# An antibody against a PadR family regulator, change by change

Our starting design was an antibody Fv, a heavy chain (HC) and a light chain (LC) variable domain, lying across the helices and strands of a PadR family transcriptional regulator from a Gemmatimonadota bacterium. Every structure and effect here came from computer prediction, and real binding may differ.

The target, possibly one domain of a larger protein: MAEPVELVPGTLDMLILKAVAGEALHGFGIARWIESVTGDRLSVEEGALYPALHRMEAKGWLASEWQRSNRGRRARFYRITEEGRRELAARRVRWEGSVWAVDRILDAGE

The starting design: VH: QVQLVESGAEVKKPGSSVKVSCKASGGSFNSGTISWVRQAPGRGLEWMGRFRPRLDITNYAQNFPGRVTITADKSTSTVYMELRSLTSDDTAVYYCARFDMTTLDFVWGQGTMVTVSS VL: AIRMTQSPSTLSASVGDRVTITCRASQTIYSALAWYQQKPGKAPKLLIYDAGTLQSGVPSRFSGSGSGTEFTLTISSLQPDDFATYYCQQFISPNSYTFGQGTRLEIK

Modelled complex:
């Protein structure tokens, strides 16, 4: 029932944007959020996460700042920017279109 | 507070294997990542591999090809590292270390001395 | 595997000095870098992770900086307890969490 799912190439940025849309999270918190929401069916490793965070901050979709975590430690937290919110919305529309197209094909004929 | 307790020192002959245990107590076993790190006398630290209990994922350093196996018993919160085909170059202290991805805590075991001599 | 090179290999300094230890990665590791302190006969101790985040209980005289391939550990005013060996480690690739070779910080 809870089988692992491969991350669809090109979707990680959208998932990160969604993870931080409600509140700022540190990098491991983003990974844990994605894993938790999907019942551990998706996993996000450092080798994918760190490059994505770096690229997305450079594009202005995320901003980072040092904050104290729940345990009182300082950690780098990422928050979504207004540009990030627009990008999330645009990516959701493209994703929905892609899902519609694939489903249309899969439902065609036998 | 998480603590890691490793098995006792061992003396081994070349060509044999060793299996070191690392028991975690005081915390959620599944929220951490357990790594194995060794240190030869007077030398630096060398990463050997890691285990992620939550996802049941194991990764190995490439400089131990086919020689290291990391396993776990979740019912006892114990991780094992087995090193095969021992040589005298494998004489070292073997540490386990645990990073908690939720709390960001990091702890080390006390180290296990493994001596390989003919 | 990603090579981590520390400099200097040995550093002599006096109490009160500001010291800096450098760690260079053979390819970008972004900010996925940790610093450890180790005293003889003891397990290492994590000081800093994620390049600049101090572990709980680590004195504020320690700081880390850098990203990409170049990183520094700085001790702003050296204390007697700080004489030890220091290691960096990258954790960007799960098959290659390599350590630097170490920097031994000695009393002058």
């Amino acid at each position: 029932m809870a089988e692992p799912v491969e991350l669809v190439p090109g979707t990680l940025d959208m998932l990160i944007l969604k993870a931080v849309a409600g509140e700022a999270l540190h990098g491991f918190g983003i990974a844990r959020w994605i894993e938790s929401v999907t019942g551990d069916r998706l996993s996000v490793e450092e080798g994918a996460l760190y490059p994505a965070l770096h690229r997305m901050e450079a594009k202005g979709w995320l901003a980072s700042e040092w904050q104290r975590s729940n345990r009182g430690r300082r950690a780098r937290f990422y928050r979504i920017t207004e540009e990030g919110r627009r990008e999330l919305a645009a990516r959701r529309v493209r994703w929905e279109g892609s899902v519609w197209a694939v489903d249309r094909i899969l439902d065609a004929g036998e | 507070q998480v603590q890691l307790v490793e098995s006792g020192a061992e003396v081994k002959k070349p060509g044999s294997s060793v299996k070191v245990s690392c028991k975690a107590s005081g915390g959620s076993f599944n929220s951490g990542t357990i790594s194995w790190v060794r240190q030869a006398p007077g030398r630096g630290l060398e990463w050997m591999g890691r285990f992620r209990p939550r996802l049941d994922i194991t990764n190995y350093a490439q400089n131990f090809p086919g020689r290291v196996t990391i396993t776990a018993d979740k019912s006892t919160s114990t991780v094992y590292m087995e090193l095969r085909s021992l040589t005298s170059d494998d004489t070292a202290v073997y540490y386990c270390a645990r990073f908690d991805m939720t709390t960001l805590d990091f702890v080390w075991g006390q180290g296990t001395m493994v001596t390989v001599s003919s | 595997a990603i090579r981590m090179t520390q400099s200097p290999s040995t550093l002599s300094a006096s109490v009160g000095d500001r010291v800096t230890i450098t760690c260079r990665a053979s390819q970008t590791i972004y900010s996925a870098l940790a610093w450890y302190q180790q005293k003889p006969g003891k397990a290492p101790k994590l000081l800093i992770y994620d390049a600049g985040t101090l572990q709980s209980g680590v004195p504020s005289r320690f700081s880390g900086s850098g990203s990409g391939t170049e990183f520094t550990l700085t001790i702003s005013s050296l204390q007697p307890d700080d004489f030890a060996t220091y290691y960096c480690q990258q954790f960007i690739s799960p098959n290659s969490y390599t350590f630097g070779q170490g920097t031994r910080l000695e009393i002058k």

I'll number residues sequentially along each chain, without a standard antibody scheme. Binder residues carry HC or LC, and unlabelled residues belong to the target.

At the centre were two aromatic rings on the target's helices. Phe28 met HC Phe99, HC Met101 and LC Phe91, while Tyr50 was surrounded by LC Tyr30, LC Ala32, LC Asp50, LC Phe91 and LC Ile92. Charges flanked this core. On one side, HC Arg52 and HC Arg54 formed salt bridges with Glu35 and Asp40. On the other, HC Asp105 paired with Arg71 and Arg73.

## LC Phe91Thr

Let's begin in CDR-L3, where LC Phe91 lay against both Phe28 and Tyr50. Threonine here was predicted to weaken binding severely, and the mutant could not be placed reliably on the target. A short, polar side chain probably could not fill the space between those rings.

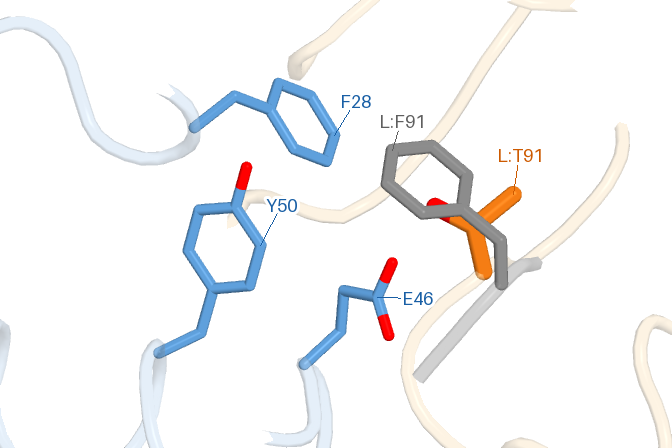
LC Phe91Thr beside Phe28, Glu46 and Tyr50, with the old side chain gray, the new one orange and the target's residues blue. Each close-up shows one of several predicted models, with close polar atoms joined by dashes; the text goes by what most predictions agree on, which may be fewer bonds.

## HC Phe99Ile + HC Thr103Gln

Both changes fell in CDR-H3. HC Phe99 rested on Phe28, and HC Thr103 only grazed Arg71 and Arg73. The predicted effect was strongly negative, with no dependable binding arrangement. Losing the ring next to Phe28 was a plausible cause, though the longer glutamine could also have been responsible.

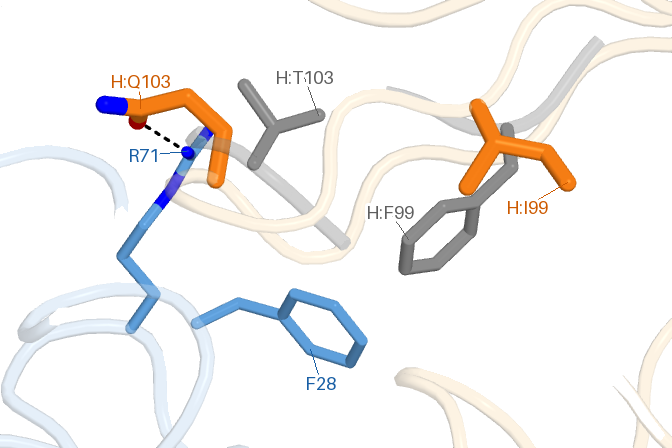
HC Phe99Ile + HC Thr103Gln, shown with Phe28 and Arg71.

## HC Thr103Phe

Here HC Thr103, at the fringe of Arg71 and Arg73, was replaced on its own. The mutant was a far poorer predicted binder, and its position on the target was uncertain. Light contact evidently did not mean spare room, and a bulky ring may have disturbed how the loop sat.

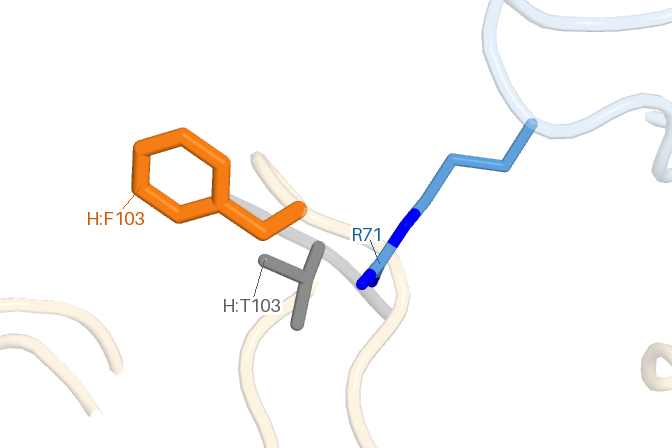
HC Thr103Phe next to Arg71.

## HC Phe99Tyr + LC Gly52Ala

This mutant added a hydroxyl to the ring touching Phe28 and a methyl to a CDR-L2 glycine that brushed Trp66. Together they were expected to hurt, and no trustworthy complex emerged. Either small addition might have crowded its surroundings, but I can't separate them.

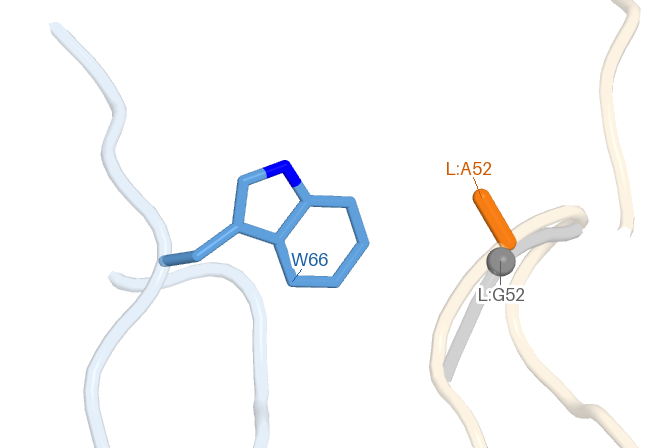
LC Gly52Ala near Trp66.

## HC Arg52Trp + LC Ser31Ile

HC Arg52, in CDR-H2, made a salt bridge with Glu35 while sitting near the like-charged Arg32. LC Ser31, in CDR-L1, scarcely reached Tyr50. The pair was predicted to impair binding greatly, leaving the docking unresolved. Tryptophan could not replace the charge pairing with Glu35, which may have mattered, although the isoleucine remained a suspect too.

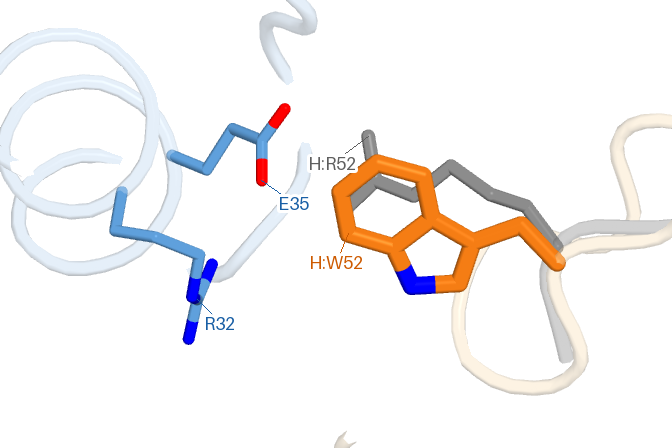
HC Arg52Trp with Arg32 and Glu35, the mutant overlaid on the earlier design's pose.

## LC Ser31Arg + LC Leu54Asp

LC Ser31 had only its faint contact with Tyr50, and LC Leu54, in CDR-L2, had no consistent contact at all. These changes were predicted to strengthen binding, and the mutant became the best design so far.

LC Asp54 formed a salt bridge with Arg74, and LC Arg31 lay along Arg76 despite their shared charge. An acid suited this arginine-rich stretch, so it offered the simpler explanation. Arginines can also stack on each other, however, and neither change was tested alone.

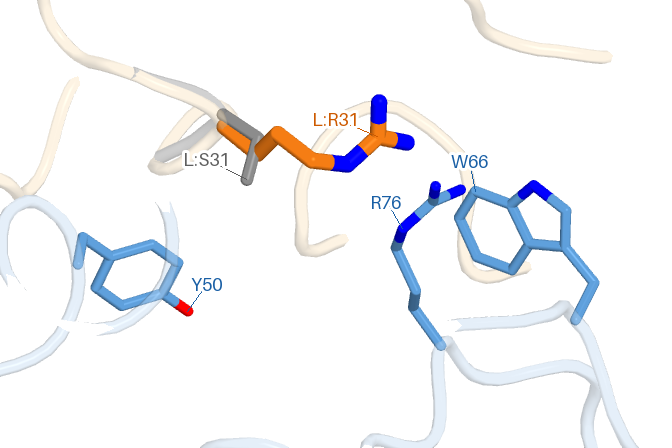
LC Ser31Arg among Tyr50, Trp66 and Arg76.

## HC Thr103Phe on the updated design

In the best design so far, HC Thr103 leaned on Arg71. Phenylalanine was expected to hurt on this background as well. The ring only skimmed Arg32 and Arg73, and HC Met101 lost its contact with Arg32. As before, I'd infer that the bulk unsettled CDR-H3 while gaining little in return.

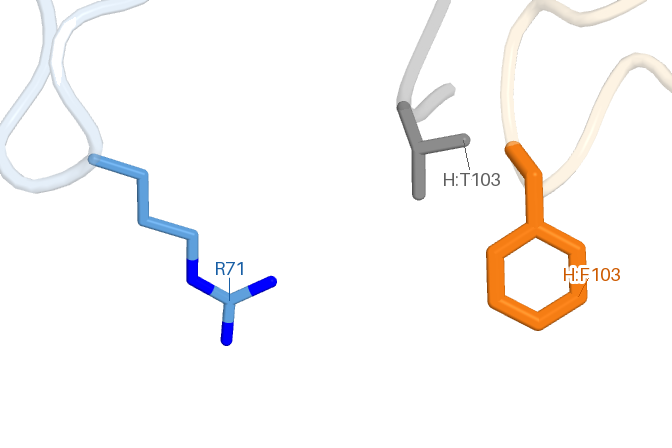
HC Thr103Phe on the updated design, with Arg71.

## HC Phe99Ser + LC Phe91Met

Both of these phenylalanines touched Phe28, and LC Phe91 also reached Tyr50. Replacing them was predicted to weaken binding sharply, and no reliable pose was found. Serine is tiny, and methionine, though hydrophobic, has no flat face, so together they probably stripped away much of the aromatic core.

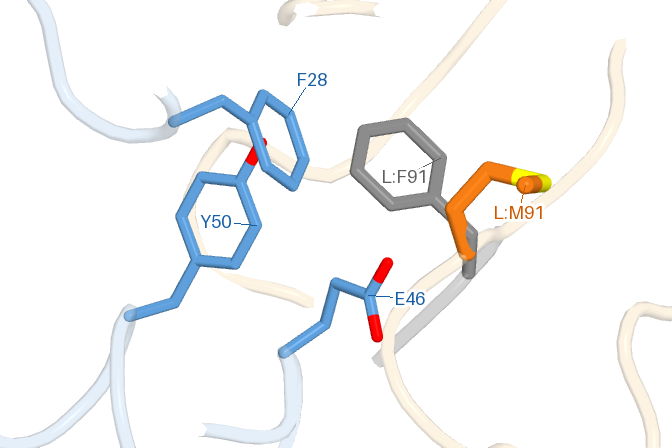
LC Phe91Met with Phe28, Glu46 and Tyr50.

## LC Tyr49Phe

Now to a framework residue, LC Tyr49, which sat against Phe28. Removing its hydroxyl was predicted to improve binding, and this became the best design so far. LC Phe49 kept the same partner, so the contacts did not explain the gain. Perhaps a purely nonpolar ring was easier to bury there.

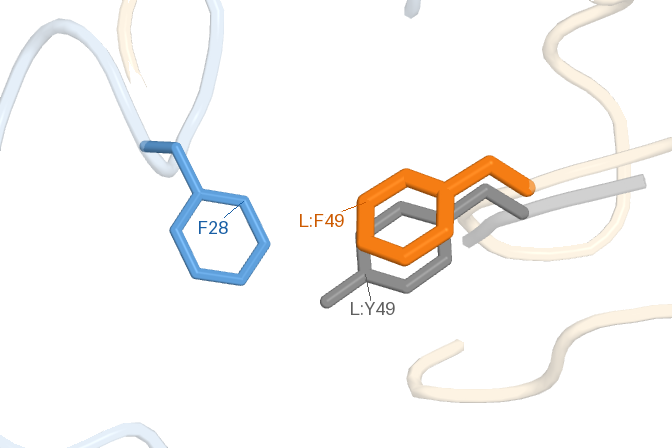
LC Tyr49Phe beside Phe28.

## LC Gln55Leu

By this point LC Gln55, in CDR-L2, made only glancing contact with Arg73. With leucine, the predicted effect was negative. The new side chain was just as marginal. LC Asp54 gained a backbone hydrogen bond with Arg74, but LC Thr53 lost its hydrogen bond and packing there. A polar residue may better suit this charged edge.

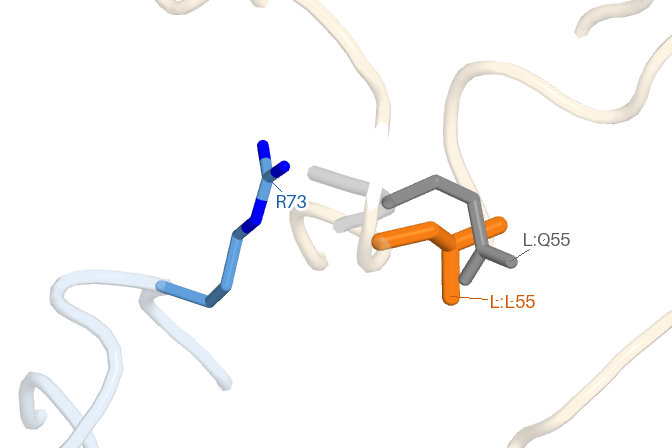
LC Gln55Leu near Arg73.

## LC Ala32Ile + LC Thr53Tyr

LC Ala32, in CDR-L1, touched Tyr50. LC Thr53 lay along Arg73, Arg74 and Ala75 and hydrogen bonded to the backbone of Arg74. Enlarging both gave a much poorer predicted binder.

LC Ile32 still touched Tyr50, but LC Asp50 lost its hydrogen bond and packing with that ring. LC Tyr53 kept only packing against Arg74, and the backbone hydrogen bond from LC Gly52 to Arg74 vanished. The added bulk, at either site or both, seemed to push the light chain out of register.

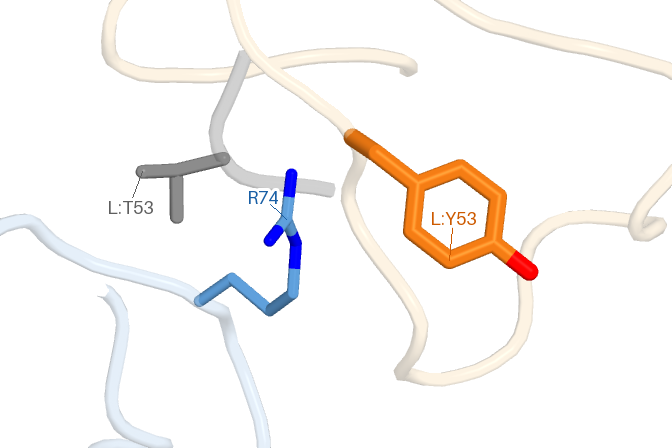
LC Thr53Tyr with Arg74, the previous binder overlaid on the new pose.

## HC Leu55Gln + LC Thr53Ser

HC Leu55, in CDR-H2, rested against Asp40, while LC Thr53 ran along the strand from Arg73 to Ala75. This pair was expected to help, and it was carried forward as the best design so far.

HC Gln55 hydrogen bonded to Glu35 and touched Ser43. HC Arg52 gained a salt bridge with Glu45 and no longer sat close to Arg32. LC Ser53 gave up the packing but kept the hydrogen bond to the Arg74 backbone. An amide plausibly suited the acidic patch better than leucine did, though the serine may have shared the credit.

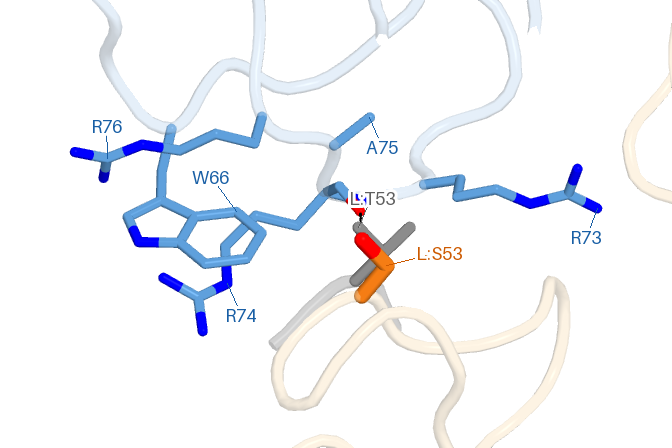
LC Thr53Ser with Trp66, Arg73, Arg74, Ala75 and Arg76.

## HC Leu104Asp + LC Asp50Met

HC Leu104, in CDR-H3, contacted His26 and Phe28, and its backbone hydrogen bonded to Arg73. LC Asp50, in CDR-L2, touched Tyr50 and hydrogen bonded to it. The changes were predicted to impair binding badly.

The antibody shifted on the target. HC Asp104 now hydrogen bonded to Tyr50, LC Met50 lay against Tyr50 and Pro51, and HC Phe99 left Phe28 for Glu46 and Tyr50. The salt bridge from HC Arg50 to Glu46 broke. Putting a charge beside Phe28 while removing Tyr50's polar partner probably made the original fit untenable.

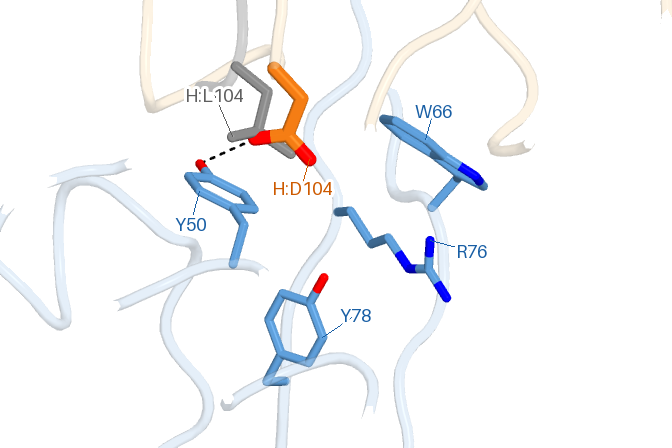
HC Leu104Asp with Tyr50, Trp66, Arg76 and Tyr78, the previous binder overlaid on the new pose.

## LC Asp50Phe + LC Gly52Tyr

LC Asp50 held Tyr50 by a hydrogen bond, and the backbone of LC Gly52 made one with Arg74. With rings at both positions, the predicted effect was heavily negative, and the complex could not be modelled with confidence. CDR-L2 likely lay too close to the target for so much bulk, and phenylalanine could not supply the aspartate's hydrogen bond.

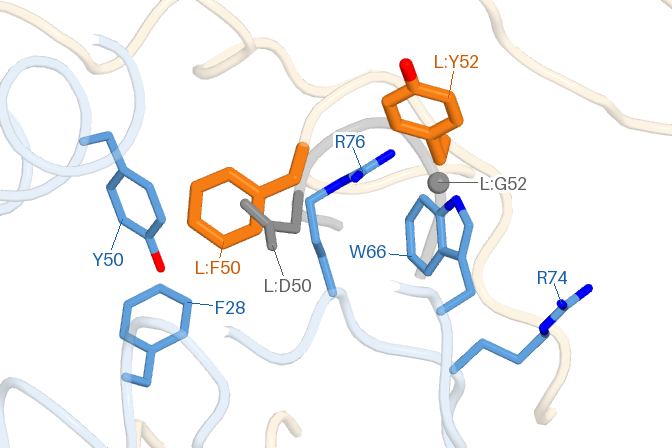
LC Asp50Phe + LC Gly52Tyr amid Phe28, Tyr50, Trp66, Arg74 and Arg76.

## LC Ser53Asp

LC Ser53 hydrogen bonded to the backbone of Arg74, with several target arginines nearby. Aspartate was predicted to weaken binding. It touched Ala75 and bonded to the backbone of Arg76 instead, forming no salt bridge, while LC Phe91 lost contact with Glu46. This position seemed to want a small hydroxyl facing the backbone, regardless of the surrounding charge.

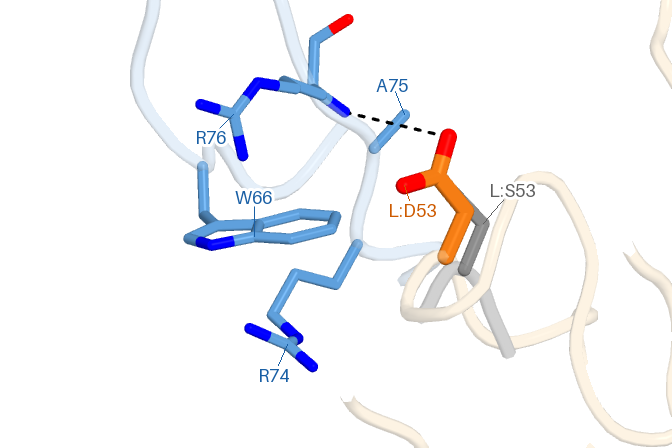
LC Ser53Asp with Trp66, Arg74, Ala75 and Arg76.

## LC Ala32Tyr + LC Ser56Asn

LC Ala32 sat against Tyr50, and LC Ser56, in CDR-L2, just reached Arg73. This mutant was expected to hurt considerably.

LC Tyr32 hydrogen bonded to the backbone of Glu46, Leu49 and Tyr50 and pressed along that helix, while LC Asn56 stayed peripheral. Yet LC Phe91 lost Glu46 and Tyr50, and HC Phe99 lost Phe28. The tyrosine probably won its contacts by wedging the core apart, a reminder that a busier residue can make a poorer interface.

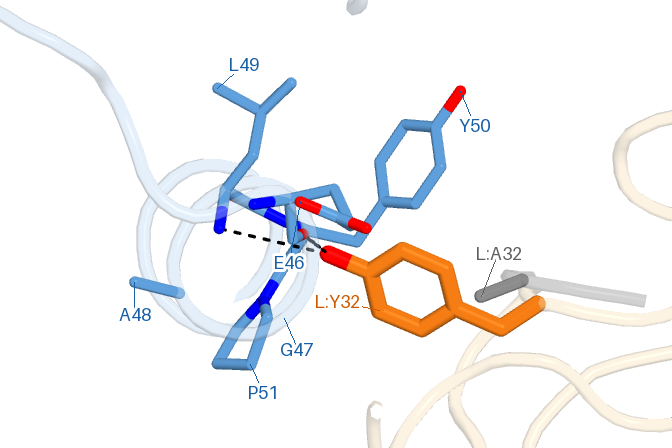
LC Ala32Tyr with Glu46, Gly47, Ala48, Leu49, Tyr50 and Pro51.

## HC Thr103Ser

HC Thr103 now hydrogen bonded through its backbone to Arg71 and Arg73. Serine left predicted binding essentially unchanged, and the threonine stayed. HC Ser103 kept the bond to Arg73, and LC Gln55 gained one to the same residue. With the main chain doing the work, a small side chain apparently sufficed.

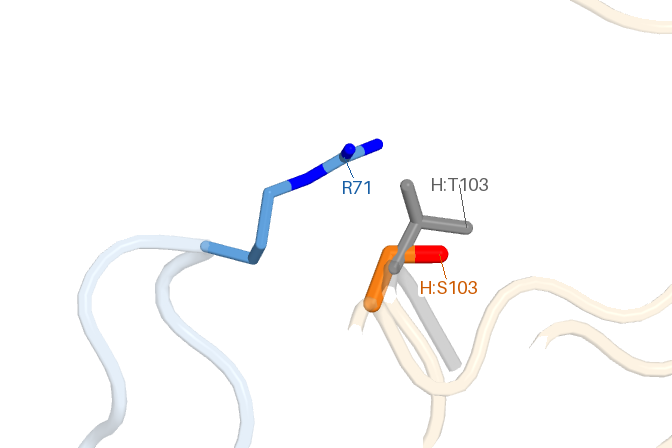
HC Thr103Ser next to Arg71.

## HC Ile57Ser + LC Gly52Asn

HC Ile57, in CDR-H2, lightly brushed Ser43 and Glu45, and LC Gly52 made its backbone hydrogen bond to Arg74. The mutant was a poorer predicted binder.

HC Ser57 had no lasting contact, and LC Asn52 traded the Arg74 bond for contact with Trp66. Elsewhere, HC Arg52 lost Glu35, LC Arg31 lost its hydrogen bond to Tyr78, and LC Phe49 left Phe28. Glycine may allow a uniquely close approach to the strand, though every replacement for it came with another change.

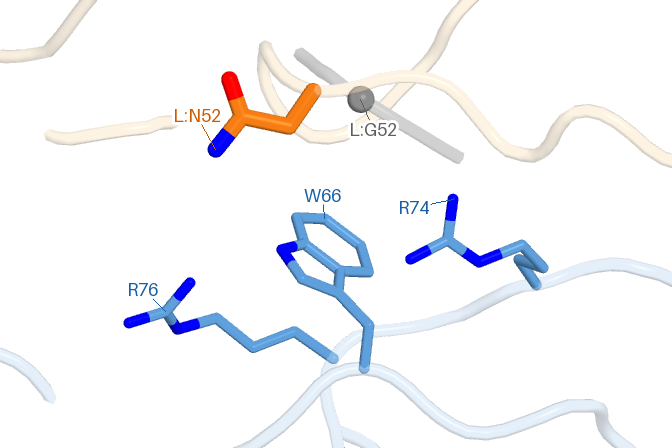
LC Gly52Asn with Trp66, Arg74 and Arg76.

## The design overall

The best design carried HC Leu55Gln + LC Ser31Arg + LC Tyr49Phe + LC Thr53Ser + LC Leu54Asp. It was a far better predicted binder than the start, with a confidently modelled interface. In it, LC Asp54 paired with Arg68 and hydrogen bonded to the backbone of Arg74.

Its sequence: VH: QVQLVESGAEVKKPGSSVKVSCKASGGSFNSGTISWVRQAPGRGLEWMGRFRPRQDITNYAQNFPGRVTITADKSTSTVYMELRSLTSDDTAVYYCARFDMTTLDFVWGQGTMVTVSS VL: AIRMTQSPSTLSASVGDRVTITCRASQTIYRALAWYQQKPGKAPKLLIFDAGSDQSGVPSRFSGSGSGTEFTLTISSLQPDDFATYYCQQFISPNSYTFGQGTRLEIK

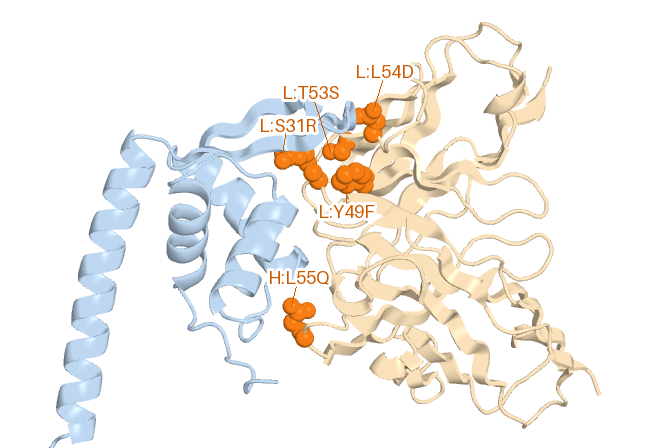
The whole final complex, with the target pale blue, the binder pale orange and the side chains that differ from the start as orange spheres.

## What this target wants

The predictions favored a snug hydrophobic core around Phe28 and Tyr50, with phenylalanine at HC 99, LC 49 and LC 91, leucine at HC 104 and a small alanine at LC 32. LC Asp50 supplied the hydrogen bond to Tyr50. The evidence was cleanest for LC 49 and LC 91, which were changed alone.

Around that core, they favored complementary polar groups. HC Arg50, HC Arg52, HC Arg54 and HC Gln55 faced the acidic patch of Glu35, Asp40, Glu45 and Glu46, while HC Asp105 and LC Asp54 met the arginine-rich strands. LC Arg31 was the exception, tolerated beside Arg76 and bonded to Tyr78. Against the target's backbone, small residues did best: glycine at LC 52, serine or threonine at LC 53, and threonine or serine at HC 103.

On these predictions, I would avoid removing the core rings, adding bulk at those close approaches or at LC 32, putting leucine in place of the polar LC Gln55, and placing an acid merely because arginines are near.